How can an antibody grip a surface where lysines and arginines surround a patch of amides, hydroxyls and a few hydrophobic side chains? Every polar group it buries gives up water and needs a partner in return. That is the problem posed by this largely helical site on an HTH cro/C1-type domain-containing protein from Acidobacteriota.

The target sequence is MTDKVKELRKSKGLTQKEFADILGININTVAQAESYRQNYTIKLLRKISEKFNVPMRWFFDEPGDLDDTGVYKILDRFDYKKKTKVKEIVERLDKAEIDDIDVIIQLLDKLTRK

The starting antibody Fv is VH: QVQLQESGPGLVKPSETLSLTCTVSGGSISIDDDYWGWIRQPPGKGLEWIGSILPEETTNYNPSLKSRVTISVDTSKNQFSLKMNSMTAADTAVYYCARQAGPPSKPSEEDKDDNSDYWGQGTLVTVSS VL: QSALTQPPSVSGAPGQRVAISCTGSSANFDETNSVHWYQQLPRTAPKLLIYGNSNRASGVPDRFSGSQSGTSASLVITGLQPEDEADYFCQSNDNSNDSRVFGTGTKVTVL

HC and LC mark the binder's heavy and light chains, each numbered sequentially, and residues of the target carry neither mark. All structures and changes in binding here come from computation, not experiment. Each trial makes one swap in the reference, the best design so far.

What follows from changing HC glutamate 109 to aspartate in CDR-H3? Predicted affinity is essentially unchanged, and the starting design remains the reference. Neither side chain holds a steady contact with the target, so shortening the acid probably has little to disturb.

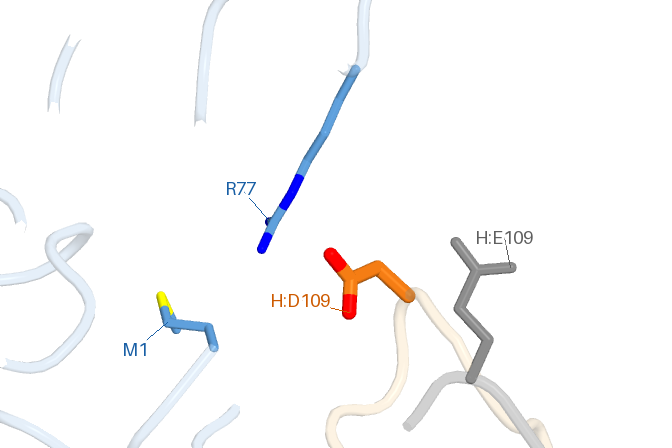
HC glutamate 109 to aspartate is overlaid near target Met1 and Arg77, with the old side chain gray, the new one orange and target residues blue. Here and below, any dashes link polar atoms that lie close in one sampled model; some don't hold up in repeat predictions, and the text doesn't count them.

How does LC aspartate 94 to lysine, in CDR-L3, fare? It underperforms by a wide margin in silico and is dropped. The aspartate hydrogen-bonds through its backbone to target Asn26, whereas the variant cannot be placed reliably on the target. A long, positive side chain may unsettle this loop or be repelled by the lysine-rich surface.

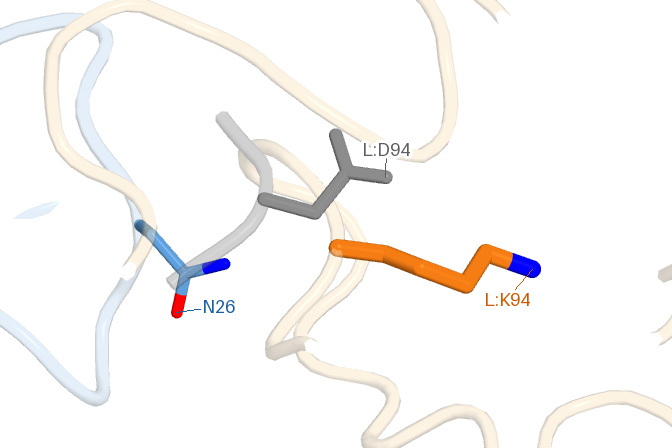
LC aspartate 94 to lysine is shown with target Asn26.

Does it matter if CDR-H3 changes at HC proline 107 to alanine? The swap is computed to be neutral, so the reference stands. Proline only grazes target Met1, and alanine has no lasting contact. Elsewhere, HC Asp33 gains salt bridges to target Arg9 and Lys10, and HC Glu57 settles against Thr15, yet these additions bring no clear predicted benefit.

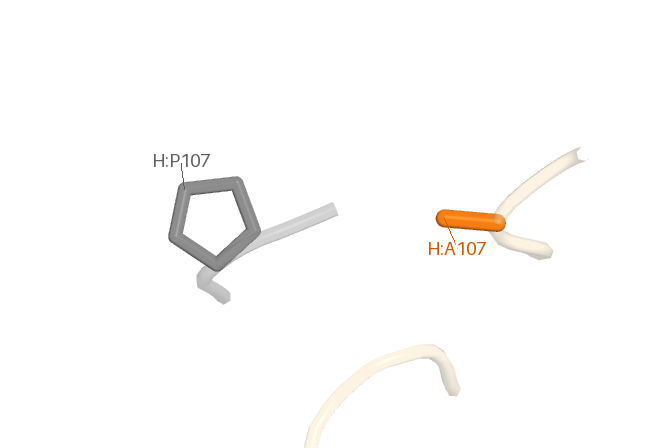
HC proline 107 to alanine is overlaid, with no target residue close enough to draw.

What is the effect of LC asparagine 93 to lysine in CDR-L3? Predicted affinity decreases sharply, and asparagine stays. Its compact side chain lies against target Asn26 and Asn28 while hydrogen-bonding to Thr29 and Gln32. No dependable arrangement emerges for the variant. Lysine is longer and its charged tip cannot accept a hydrogen bond, so it probably fits this polar network poorly.

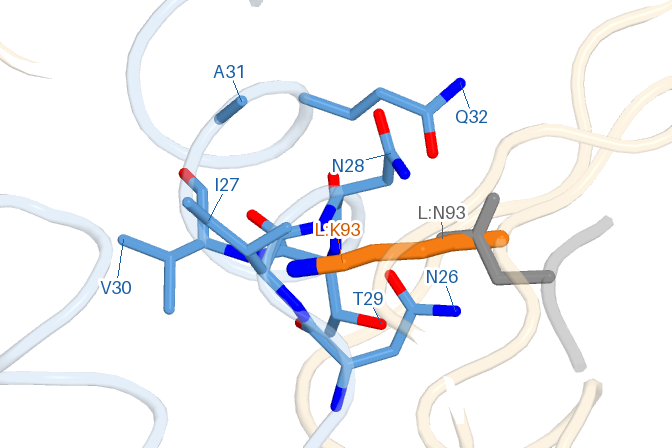
LC asparagine 93 to lysine is laid onto the earlier pose beside target Asn26 through Gln32.

In CDR-L2, what comes of LC glycine 52 to asparagine? The swap is predicted to impair binding and is set aside. Glycine just brushes target Asn39, and the variant's position on the target is uncertain. There may be little room for a side chain, or the turn may need glycine's backbone freedom.

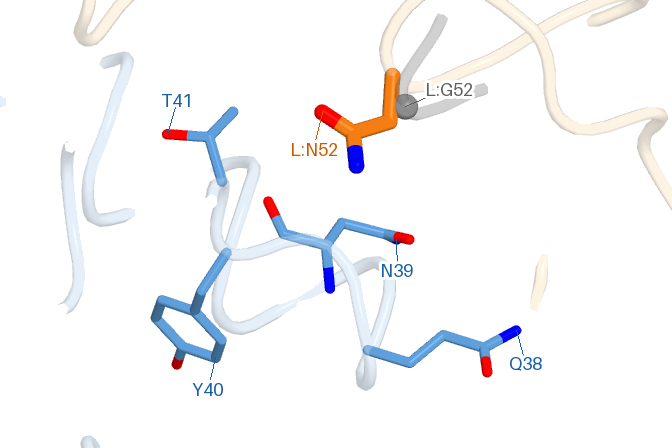
LC glycine 52 to asparagine appears with target Gln38, Asn39, Tyr40 and Thr41.

What about LC aspartate 94 to asparagine, back in CDR-L3? It performs about as well as the reference in silico and is not adopted. The backbone hydrogen bond to target Asn26 survives, although the one from LC Asp30 to target Lys43 disappears. Negative charge therefore seems dispensable here, which suggests that lysine's trouble lies in its length or positive charge.

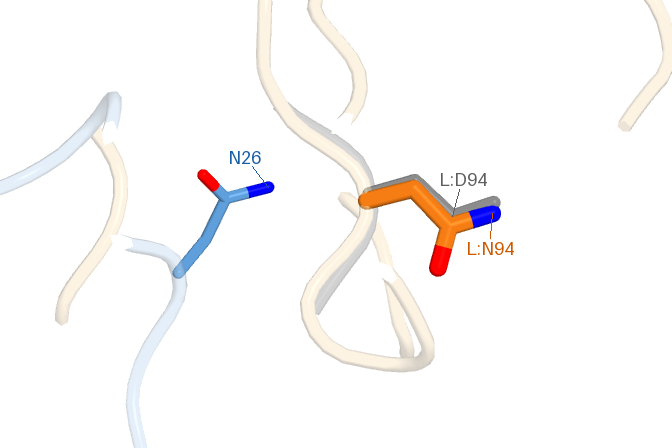
LC aspartate 94 to asparagine is drawn beside target Asn26.

How does the same loop take LC asparagine 97 to leucine? Predicted affinity is lower, so the reference holds. Asparagine uses its backbone to bond to target Asn26, and the leucine variant yields no trustworthy complex. A branched hydrophobic side chain may be less suited to the turn that presents this backbone.

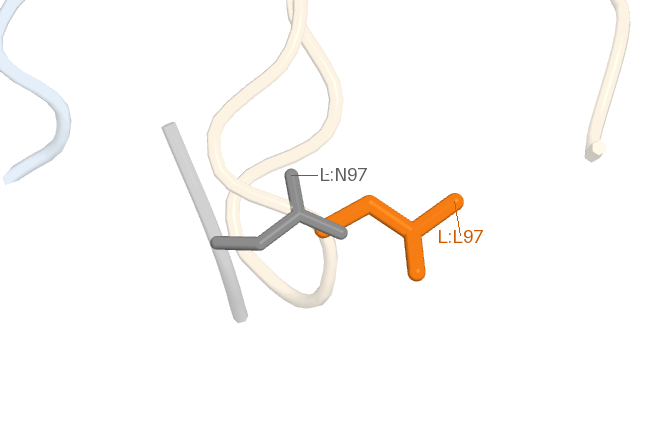
LC asparagine 97 to leucine is shown with no target residue in drawing range.

What does LC asparagine 95 to aspartate, also in CDR-L3, do? It is computed to be unfavorable and is discarded. The amide makes only glancing contact with target Asn26 and Thr29, and the variant's binding mode is unresolved. Since the shape hardly changes, the likely cost is the new charge or the loss of a hydrogen-bond donor.

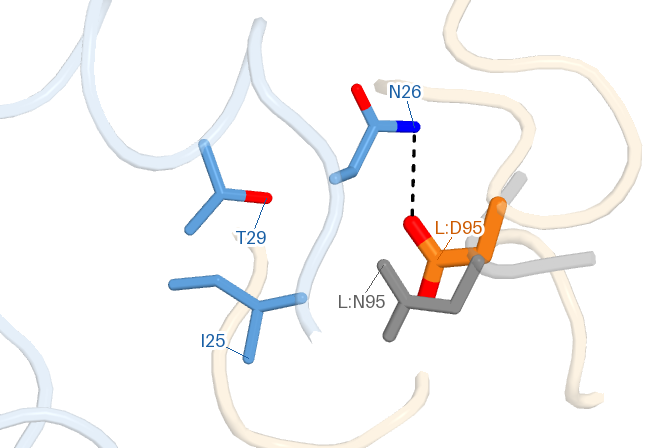
LC asparagine 95 to aspartate is seen with target Ile25, Asn26 and Thr29.

What happens with HC alanine 101 to glycine in CDR-H3? Predicted affinity increases, and this variant becomes the reference. Both residues only skim target Ser35 and Tyr36, but contacts change further along the loop. HC Pro103 now rests against target Arg37, while HC Asn115 lies against Tyr36 and hydrogen-bonds to its backbone. Removing the methyl group plausibly lets the loop settle closer to the end of the target helix.

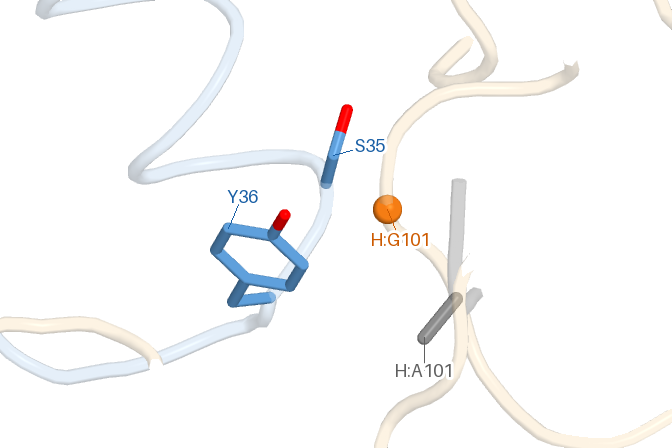
HC alanine 101 to glycine is shown with target Ser35 and Tyr36.

How does HC asparagine 115 to aspartate, in that loop, compare? It underperforms the new reference in silico and is not kept. Aspartate retains neither the packing against target Tyr36 nor the bond to its backbone, and HC Gly102 loses a backbone-to-backbone bond with Ser35. The amide probably donates a hydrogen bond to the target's carbonyl oxygen, which a carboxylate cannot do.

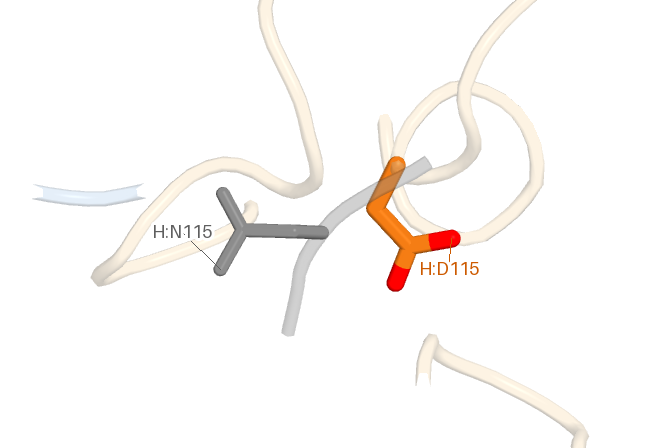
HC asparagine 115 to aspartate is overlaid, with no target residue near enough to appear.

What results from HC aspartate 111 to tyrosine, elsewhere in CDR-H3? The swap is predicted to impair binding, so aspartate remains. Neither residue engages the target steadily. LC Tyr38 gains a hydrogen bond to target Tyr36, but HC Trp49 loses contact with Asn28, and LC Asn95 and LC Ser99 lose their bonds to Asn26. The effect appears indirect, and the contacts do not reveal how it spreads.

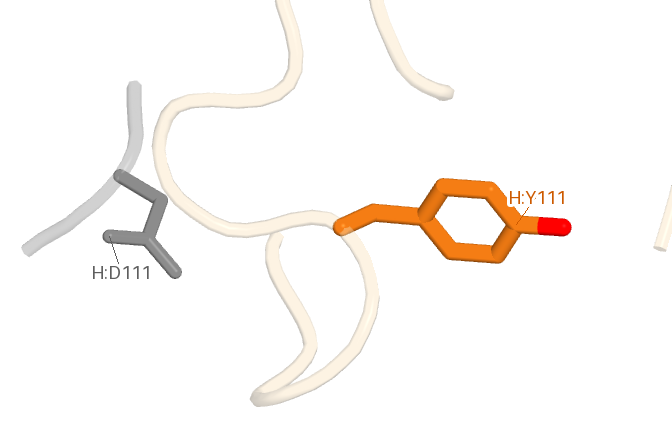
HC aspartate 111 to tyrosine is overlaid, with the target too distant to draw.

In CDR-H1, how does HC tyrosine 35 to histidine turn out? Predicted affinity stays about level, and the reference keeps tyrosine. Histidine preserves the hydrogen bond to target Gln16 and the contact with Ala31, while leaning on Ile27 instead of Gln16. HC Asp33 gains a salt bridge to Arg9 and contact with Gln16, whereas HC Trp49, HC Gly102 and HC Pro103 lose contacts. Either polar ring seems able to serve here.

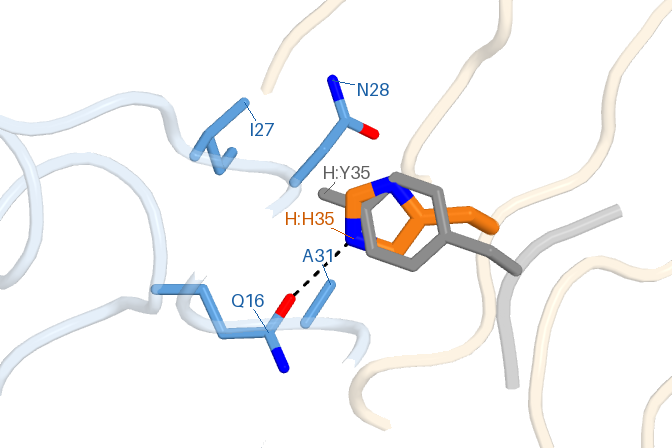
HC tyrosine 35 to histidine appears among target Gln16, Ile27, Asn28 and Ala31.

What is the outcome of HC aspartate 117 to asparagine in CDR-H3? Predicted affinity decreases, and the swap is left behind. Both residues hydrogen-bond to target Tyr36, so that contact does not explain the difference. However, HC Asn115 loses its bond to the Tyr36 backbone, HC Pro103 parts from Arg37, and HC Trp49 from Asn28. The carboxylate may help hold the loop in shape.

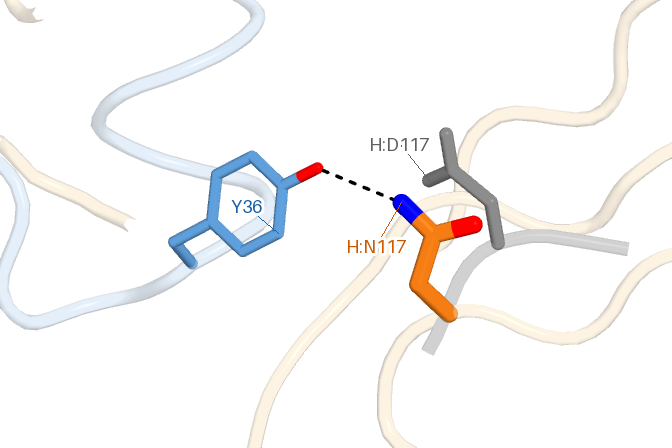
HC aspartate 117 to asparagine is drawn with target Tyr36.

How does LC serine 99 to glycine, in CDR-L3, perform? It outperforms the reference in silico and replaces it. The backbone hydrogen bond to target Asn26 persists without the side chain. Across the interface, HC Gln100 gains a hydrogen bond to Ser35 and nestles against Ser35 and Tyr36, while HC Trp49, HC Gly102 and HC Pro103 give up contacts with Asn28, Ser35 and Arg37, respectively. Glycine may allow the Fv to seat differently, though this mixed exchange does not establish the cause.

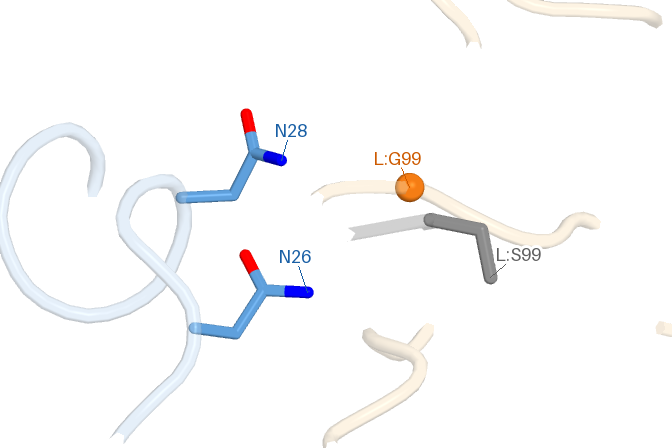
LC serine 99 to glycine is shown with target Asn26 and Asn28.

The best design overall carries HC alanine 101 to glycine and LC serine 99 to glycine. Its predicted affinity is much higher than that of the starting design, and its interface is modelled with moderate confidence.

Its sequence is VH: QVQLQESGPGLVKPSETLSLTCTVSGGSISIDDDYWGWIRQPPGKGLEWIGSILPEETTNYNPSLKSRVTISVDTSKNQFSLKMNSMTAADTAVYYCARQGGPPSKPSEEDKDDNSDYWGQGTLVTVSS VL: QSALTQPPSVSGAPGQRVAISCTGSSANFDETNSVHWYQQLPRTAPKLLIYGNSNRASGVPDRFSGSQSGTSASLVITGLQPEDEADYFCQSNDNSNDGRVFGTGTKVTVL

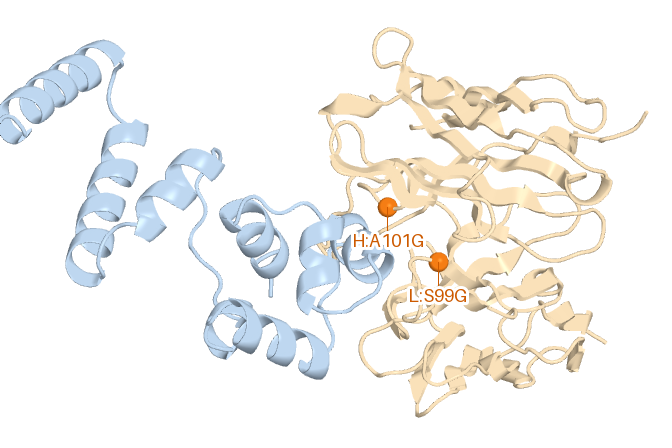
The whole final complex shows the target in pale blue and the binder in pale orange, with orange spheres marking HC Gly101 and LC Gly99.

For this target, the predictions favor a close polar fit along the stretch from Asn26 to Tyr36. At one end, they favor a compact amide at LC Asn93 to meet Thr29 and Gln32, with LC Arg100 bonding to Asn28 and the backbones of LC Asp94, LC Asn97 and LC Gly99 gathered around Asn26. At the other, target Tyr36 lies among LC His36, LC Leu48 and LC Tyr51, with an amide preferred at HC Asn115 and an acid at HC Asp117. A polar ring at HC position 35 serves Gln16, while the acids HC Asp33, HC Glu57 and LC Asp98 pair with the target's basic rim.

Glycine is favored over the alternatives tried at HC position 101 and LC positions 52 and 99. The predictions argue against lysine at LC positions 93 and 94, aspartate in place of LC Asn95 or HC Asn115, leucine at LC position 97 and tyrosine at HC position 111. They suggest choosing a side chain for the loop shape it allows as well as for what it touches.